User: A methionine at the very start of the chain lies in this site, alongside helix, strand and loop residues. The target is an SIS domain-containing protein from Oscillospiraceae, and the binder is a nanobody.

Target sequence: MLKPGTEAIVNRYCENEPAIAAIHKSLTQAVVVLVETFQRGGKLLVCGNGGSCADADHIVGELVKAFRIERPLDSSFAASLERLGADGKLLAQKLQGGLPAINLGSHTALMTAMDNDVGSEYVFAQQVAAYGQAEDVFLGISTSGNSRNVLLAGKTAKAKGLKTLALTGRTGGEMAEEFDLILCAGAGCTEDVQDLHSKLYHAVCAAVEYELWGD

Starting nanobody: QVQLVESGGGLVQAGGSLRLSCAASGATYYIFTMTWFRQAPGKEREFVAAVNWSNGRTTYLPSVKGRFTISRDNAKNTVYLQMSSLKPEDTAVYYCGGAGKFNATSEEEIDYWGQGTQVTVSS

Predicted starting complex, target first:
Amino acid sequence: MLKPGTEAIVNRYCENEPAIAAIHKSLTQAVVVLVETFQRGGKLLVCGNGGSCADADHIVGELVKAFRIERPLDSSFAASLERLGADGKLLAQKLQGGLPAINLGSHTALMTAMDNDVGSEYVFAQQVAAYGQAEDVFLGISTSGNSRNVLLAGKTAKAKGLKTLALTGRTGGEMAEEFDLILCAGAGCTEDVQDLHSKLYHAVCAAVEYELWGD
Amino acid sequence: QVQLVESGGGLVQAGGSLRLSCAASGATYYIFTMTWFRQAPGKEREFVAAVNWSNGRTTYLPSVKGRFTISRDNAKNTVYLQMSSLKPEDTAVYYCGGAGKFNATSEEEIDYWGQGTQVTVSS
Repeated sequence: MLKPGTEAIVNRYCENEPAIAAIHKSLTQAVVVLVETFQRGGKLLVCGNGGSCADADHIVGELVKAFRIERPLDSSFAASLERLGADGKLLAQKLQGGLPAINLGSHTALMTAMDNDVGSEYVFAQQVAAYGQAEDVFLGISTSGNSRNVLLAGKTAKAKGLKTLALTGRTGGEMAEEFDLILCAGAGCTEDVQDLHSKLYHAVCAAVEYELWGD
Repeated sequence: QVQLVESGGGLVQAGGSLRLSCAASGATYYIFTMTWFRQAPGKEREFVAAVNWSNGRTTYLPSVKGRFTISRDNAKNTVYLQMSSLKPEDTAVYYCGGAGKFNATSEEEIDYWGQGTQVTVSS
């Protein structure tokens, strides 16, 4: 079972926003999927276009280091750092418990090479093919749910045995049929969908952090 | 702790219809796939149908495809199996199962079981 504090975080976001409350169970399921993924040593691969690429970067920043609460390093890792001497002791003091997440939209040179050599719609799929492992999870972000490069990456993830999650708009588009778990943000325009996406991934990241480091 | 409770079983004539229900309670956010299995006397438990809780994607045992429909009601945490064109060979105890995996179709992948409900199809 999730910790009471983890459930309380999800409930708080639902109480503040009816569109999020409507998908309360799916939001909680996304937390469970990510917690289990990180506990088994897997990572998150995330992508989106435009503002959804910015959202992917934001998610990475909320997972890779502390977001809402302190994340002490694993004691074994901290001890290994301290054995390195003065710099190692500083690293053990300054570094925070991190959860591995990669924005597939962050590799400019790779993106231009893929666009030139293969085609722009394969940029995210190629990285899933290279980085993805069965214990990992793929998150596609698309306000329409129909972004071709995100859909192709999701299909690639499925073929490699990754679990697939989606942040989409009201209808979910094509992604609703293809991805394992769908978070449909019920809003009428791209801007409002993106605002809801921010609340959803803040809720997920805070809840995942709390489950792993919270009381 | 997840609890699954089946209902709707009974006696029905060949060619008839029956609807099974499975109500889930407790920490249901651990269930990604809801399933129906069945076990005839002297036989192993057999996969019948599955539904992905989130996207509604379904999978069926070939011999029941077109006759049985699995569906879900997320608001009620309930899964249904609508059975039509029933045959004597459909006679079995039907079990609801919940899995913490997507696309679960084997007995080994099921984490939570109901107690079962008897379906008897007379000729």

How do they meet?

Reply: All structures and binding effects here are computed, not measured. Numbering runs sequentially along each chain, without an antibody scheme.

In the binder's CDR1 loop, Tyr29 rests against target Leu2, Glu7, Thr28 and Val32 and hydrogen-bonds to Glu7. Binder Tyr30 meets the target's N-terminus, and Phe32 covers target Gln29, Val32 and Val33. CDR2 hydrogen-bonds to the target backbone at Phe179, Asp180 and Ile182. In CDR3, Phe102 sits against target Val33, Lys163, Asp180 and Leu181.

User: What do the binder substitutions Tyr29Leu, Phe32Gly and Ser54Met do together?

Reply: Predicted binding is much weaker. No reliable pose emerges, so the new contacts are unknown. The design removes aromatic packing from CDR1, along with the Ser54 hydroxyl that bonds to the backbone of target Ile182. Any of these losses could contribute.

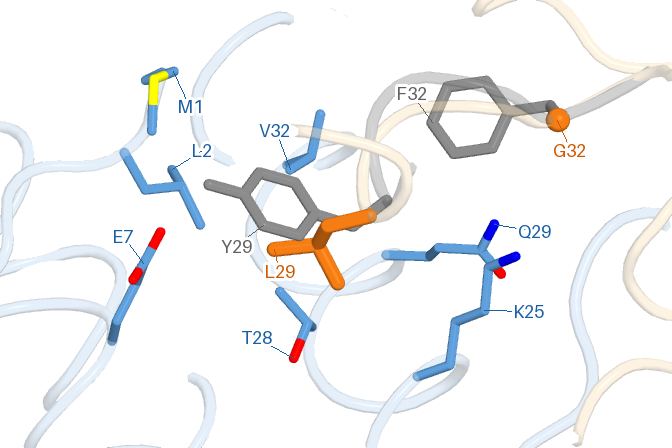
Tyr29Leu and Phe32Gly, overlaid on the earlier pose, with old side chains gray, new ones orange and target residues, including Glu7, Gln29 and Val32, blue. Throughout, dashed lines are the polar contacts of just the one model drawn; the discussion ignores those that don't recur across predictions.

User: What about Tyr29Asn, Tyr30Phe and Phe32Asn on the starting design?

Reply: This design is strongly disfavored by the calculation and cannot be placed with confidence. Small, polar asparagines probably cannot cover the target's Leu2, Val32 and Val33 as the rings do, although the individual effects are not separated.

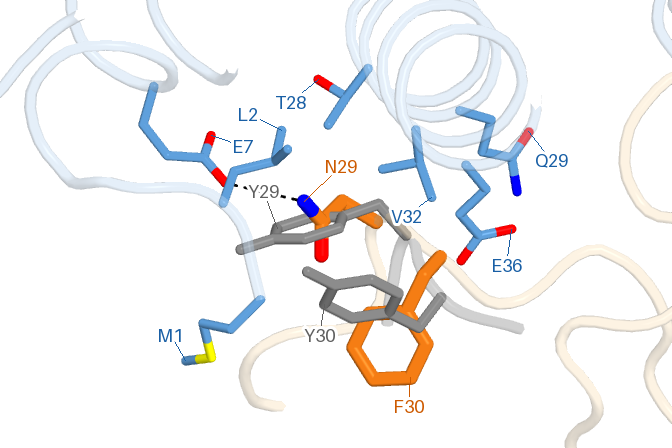
Tyr29Asn and Tyr30Phe beside target Met1, Leu2, Glu7 and Val32.

User: And Tyr30Ser with Lys101Thr and Glu109Asp?

Reply: Predicted binding is essentially unchanged, so the starting design stays. Binder Tyr30 touches target Met1 and Val32 and bonds to the Met1 and Leu2 backbone, whereas serine makes no lasting contact. Neither CDR3 position engages the target steadily before or after, and binder Gln1 now meets Met1. Tyr30 therefore seems dispensable despite its contacts.

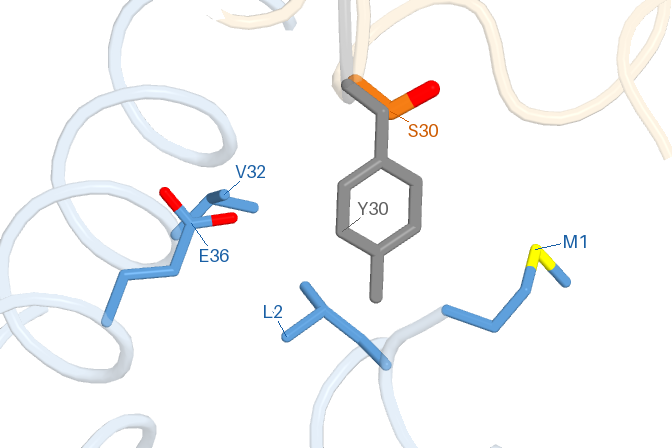
Tyr30Ser near target Met1, Leu2, Val32 and Glu36.

User: How does Tyr30Leu fare alone?

Reply: It is expected to enhance affinity, and this becomes the best design so far. Leucine gives up the tyrosine's hydrogen bonds and only grazes target Met1 and Val32, while binder Ala27 gains packing against Met1. Perhaps a smaller side chain lets CDR1 settle more comfortably around the target's N-terminus.

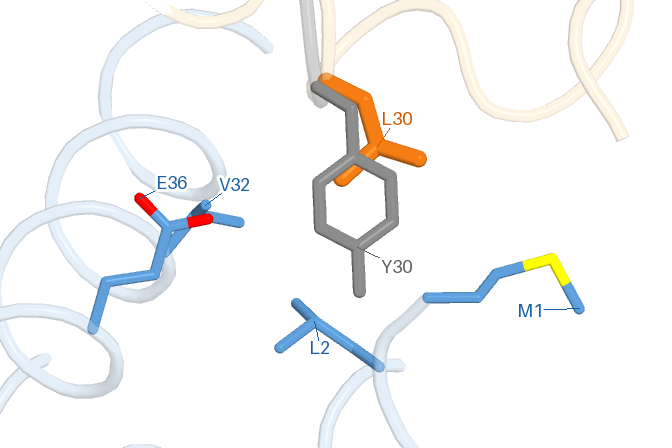
Tyr30Leu with target Met1, Leu2, Val32 and Glu36.

User: Keeping Leu30, what does Asn55Thr do in CDR2?

Reply: The design is predicted to bind more tightly, so Thr55 is carried forward too. The asparagine's hydrogen bond to the backbone of target Phe179 gives way to light contact with Ala176, Phe179, Asp180 and Ile182. Meanwhile, binder Arg57 gains bonds to the backbone of Ala176 and Phe179. The benefit may be indirect, with threonine leaving room for arginine to reach those carbonyls.

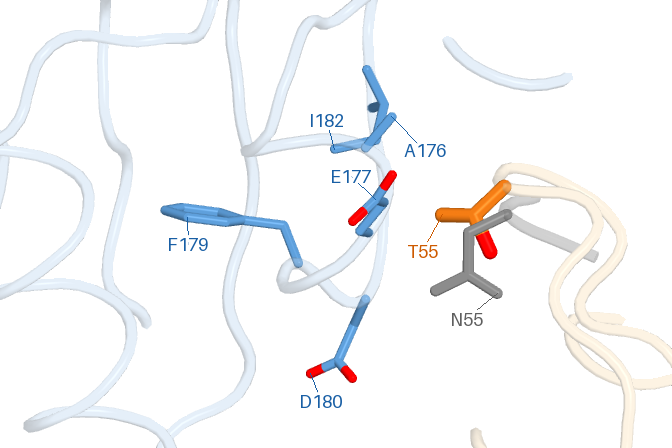
Asn55Thr beside target Ala176, Phe179, Asp180 and Ile182.

User: What happens with Phe102His in CDR3?

Reply: Predicted binding is far weaker, with no dependable pose. Phenylalanine lies against target Val33, Leu181, Lys163 and Asp180. Histidine keeps a ring, but a smaller, more polar one, which probably suits the valine and leucine surface poorly.

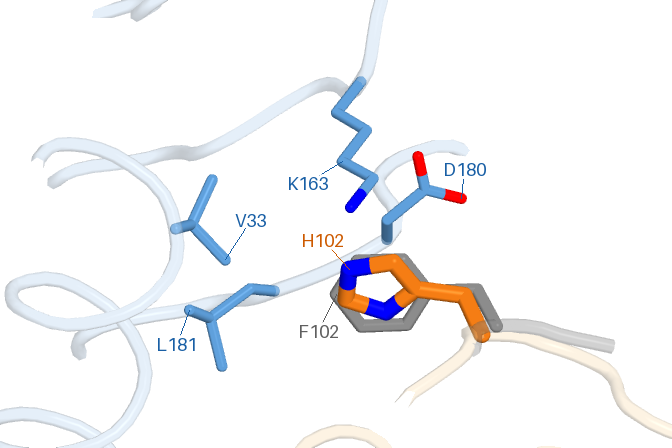
Phe102His among target Val33, Lys163, Asp180 and Leu181.

User: And Ser54Ala in CDR2?

Reply: This substitution is expected to reduce affinity greatly. Serine packs against target Leu181 and hydrogen-bonds to the backbone of Ile182, while alanine merely brushes Gln29, Asp180 and Leu181. Only a hydroxyl is removed, which suggests that its bond to the target strand is an important anchor.

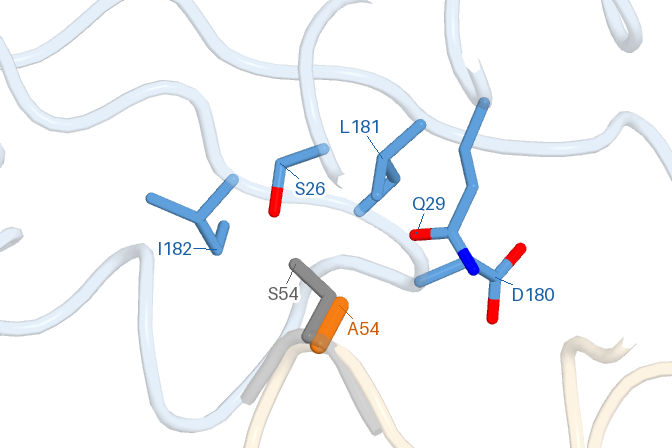
Ser54Ala near target Gln29, Asp180, Leu181 and Ile182.

User: What does Phe102Asn give?

Reply: The calculation strongly disfavors it and finds no convincing bound arrangement. Asparagine offers a short polar amide where the phenyl ring covers target Val33 and Leu181. Together with the histidine result, this points to a need for a broad nonpolar side chain.

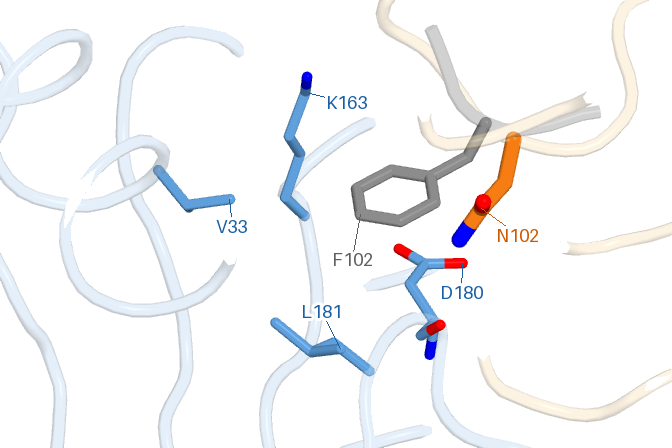
Phe102Asn with target Val33, Lys163, Asp180 and Leu181.

User: How about Ala27Tyr, Tyr29Ile and Trp53Gln together?

Reply: This design is predicted to bind more weakly. Binder Tyr27 keeps the contact with target Met1 and adds hydrogen bonds to Glu7 and the Leu2 backbone, which Tyr29 supplies in the best design so far. Binder Ile29 shifts toward target Lys25, Thr28 and Gln29, and Gln53 loses the tryptophan's faint contacts. Binder Phe32 also lets go of target Val32, and framework Asn77 of target Lys25. The gains apparently do not offset this rearrangement, though no single substitution can be blamed.

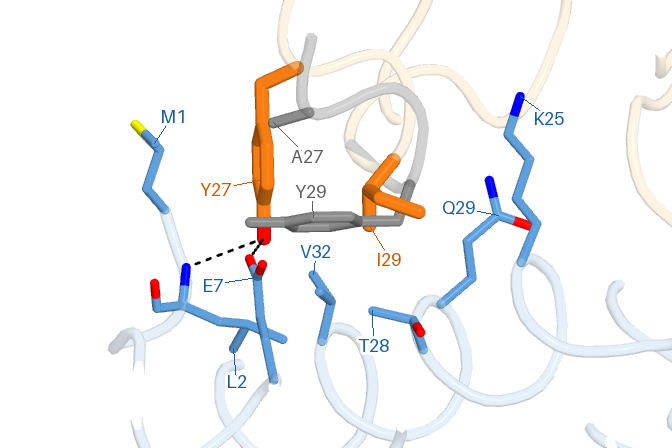
Tyr29Ile and Ala27Tyr near target Met1, Leu2, Glu7, Lys25, Thr28 and Gln29.

User: What about Phe32Leu in CDR1?

Reply: Predicted binding is weaker. Phenylalanine spans Gln29, Val32 and Val33 on the target helix, but leucine reaches only Gln29. Being hydrophobic seems insufficient without the ring's reach across the valines.

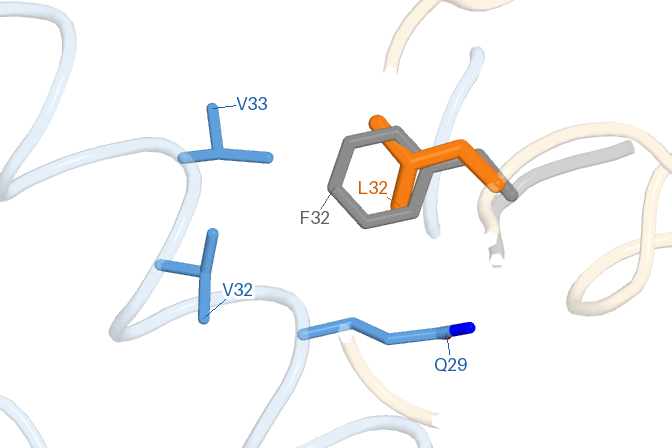
Phe32Leu facing target Gln29, Val32 and Val33.

User: And Tyr29Phe?

Reply: It is expected to reduce affinity. The ring still lies against target Leu2, Thr28 and Val32, but the hydrogen bonds to Glu7 and the Leu2 backbone disappear, as does packing against Glu7. The hydroxyl likely fastens the ring's tip to the polar edge of this patch.

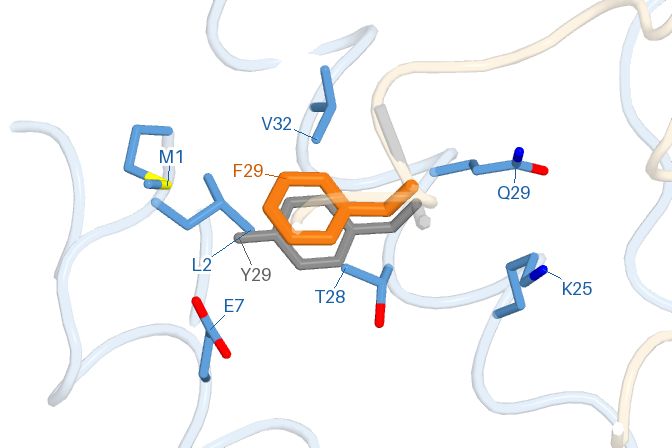
Tyr29Phe beside target Leu2, Glu7, Thr28 and Val32.

User: What comes of Trp53Ser, Gly100Arg and Lys101Thr?

Reply: The calculation favors them, making this the best design so far. Binder Trp53 only skims target Lys25 and Gln29, whereas Ser53 hydrogen-bonds to Gln29, and neighboring Ser54 gains a bond to target Ser26. In CDR3, Arg100 forms a salt bridge with target Glu36, where glycine has no stable contact. Position 101 remains unengaged. The added polar pairings plausibly explain the gain, but their shares are unknown.

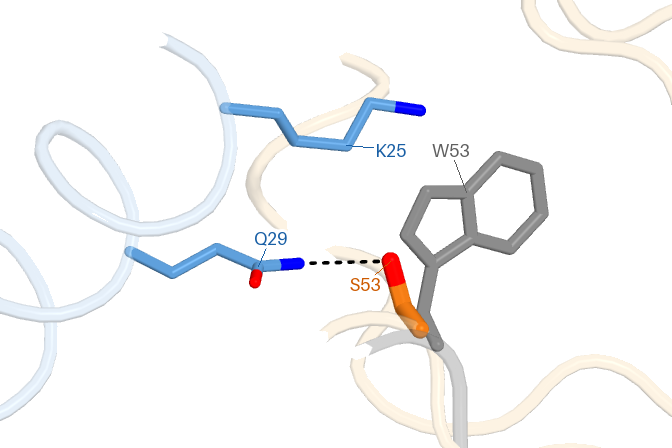
Trp53Ser with target Lys25 and Gln29.

User: From that design, what do Ser53Trp, Thr55Asn and Arg100Gly do?

Reply: Predicted binding is weaker, so these reversions are not kept. Position 53 loses its bond to target Gln29, and the links to target Ser26 and Glu36 vanish. Binder Asn55 trades threonine's packing against target Ile182 for the Phe179 backbone bond. Binder Arg57 leaves target Ala176 and Glu177 and sits near Lys158, another positive charge. This fits the earlier explanations without isolating any one substitution.

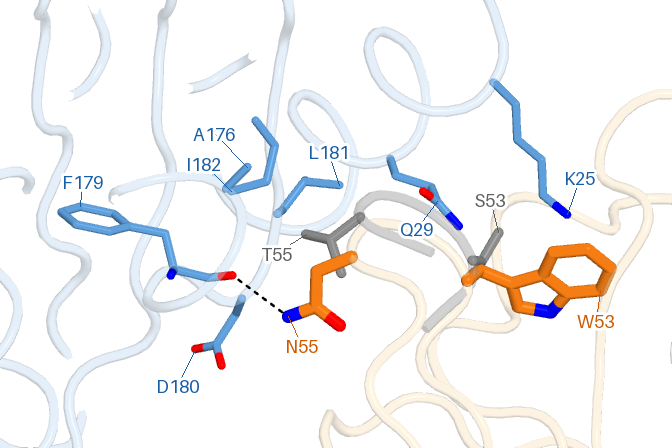
Thr55Asn and Ser53Trp near target Lys25, Gln29, Phe179 and Ile182.

User: How does Tyr29His fare?

Reply: The design is predicted to bind much more weakly. Histidine retains contact with target Thr28 and Val32 but loses the packing and hydrogen bonds at Leu2 and Glu7. Although it can form hydrogen bonds, it is probably too short to reach tyrosine's partners.

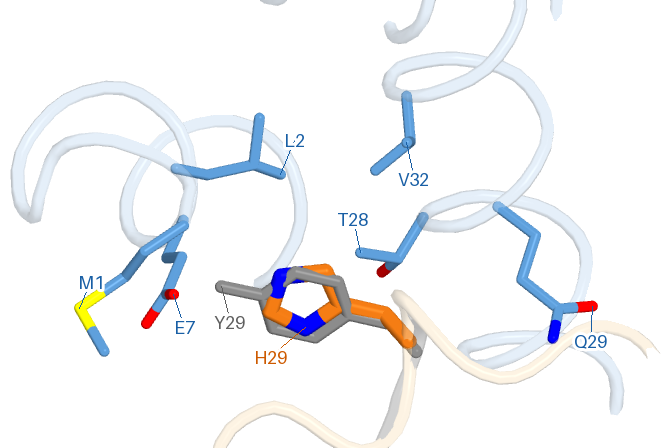
Tyr29His beside target Leu2, Glu7, Thr28 and Val32.

User: What about Tyr29Lys, Arg100Lys and Phe102Tyr?

Reply: The combination is heavily disfavored by the calculation, leaving no trustworthy pose to inspect. Binder Lys29 lacks the aromatic ring, Lys100 keeps a positive charge with less reach toward target Glu36, and Tyr102 adds a hydroxyl to the ring that covers target Val33 and Leu181. Losing Tyr29 is a plausible cause, but the others may contribute.

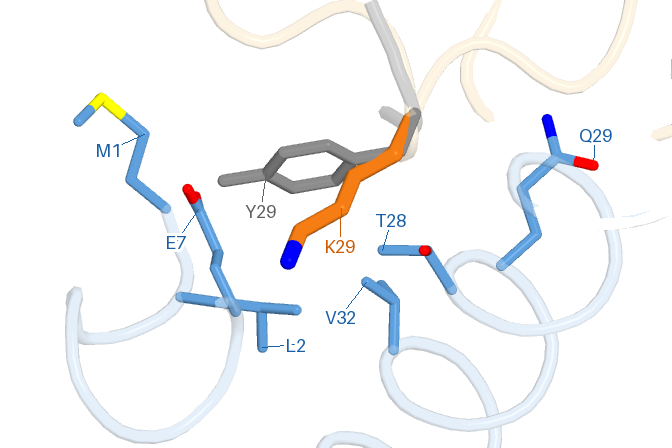
Tyr29Lys, overlaid on the earlier pose, with target Leu2, Glu7, Thr28 and Val32.

User: And Tyr29Ile by itself?

Reply: It is expected to reduce affinity sharply, and the binder's placement becomes uncertain. Short, branched isoleucine has neither tyrosine's flat face nor its hydroxyl for target Glu7 and Leu2. The earlier design containing Ile29 suffers less, possibly because its Tyr27 takes over those bonds.

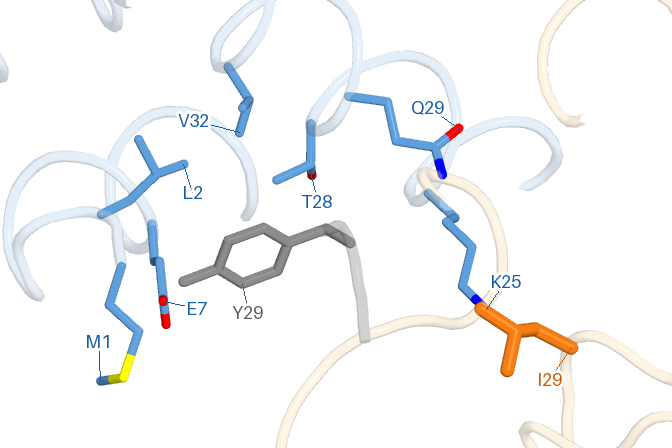
Tyr29Ile, overlaid on the earlier pose, near target Leu2, Glu7, Thr28 and Val32.

User: Which design is best overall?

Reply: It carries Tyr30Leu, Trp53Ser, Asn55Thr, Gly100Arg and Lys101Thr. Its predicted binding is much stronger than that of the starting nanobody, and its interface is modelled with confidence.

Final sequence: QVQLVESGGGLVQAGGSLRLSCAASGATYLIFTMTWFRQAPGKEREFVAAVNSSTGRTTYLPSVKGRFTISRDNAKNTVYLQMSSLKPEDTAVYYCGGARTFNATSEEEIDYWGQGTQVTVSS

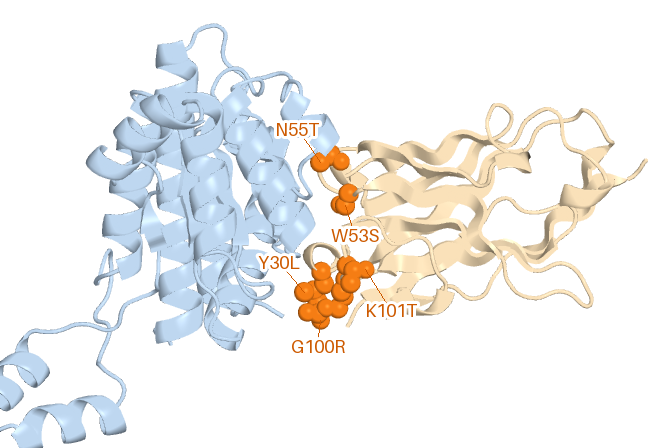
The whole final complex, with the target pale blue, the binder pale orange and side chains that differ from the start as orange spheres.

User: What does this target want from a binder?

Reply: The predictions favor aromatic anchors over the target's nonpolar surface. These are tyrosine at binder position 29, whose hydroxyl reaches target Glu7 and the Leu2 backbone, phenylalanine at 32 against the helix, and phenylalanine at 102 over target Val33 and Leu181. They also strongly favor serine at 54, bonded to the backbone of target Ile182.

Around that core, they favor leucine over tyrosine at 30, and threonine at 55, which appears to let binder Arg57 reach the target backbone. Serine at 53 and arginine at 100, facing target Gln29 and Glu36, are favored as part of a group that includes Thr101.

The changes to avoid, according to the predictions, are shrinking the aromatic anchors, placing a small polar side chain at 102, and removing the hydroxyl at 29 or 54.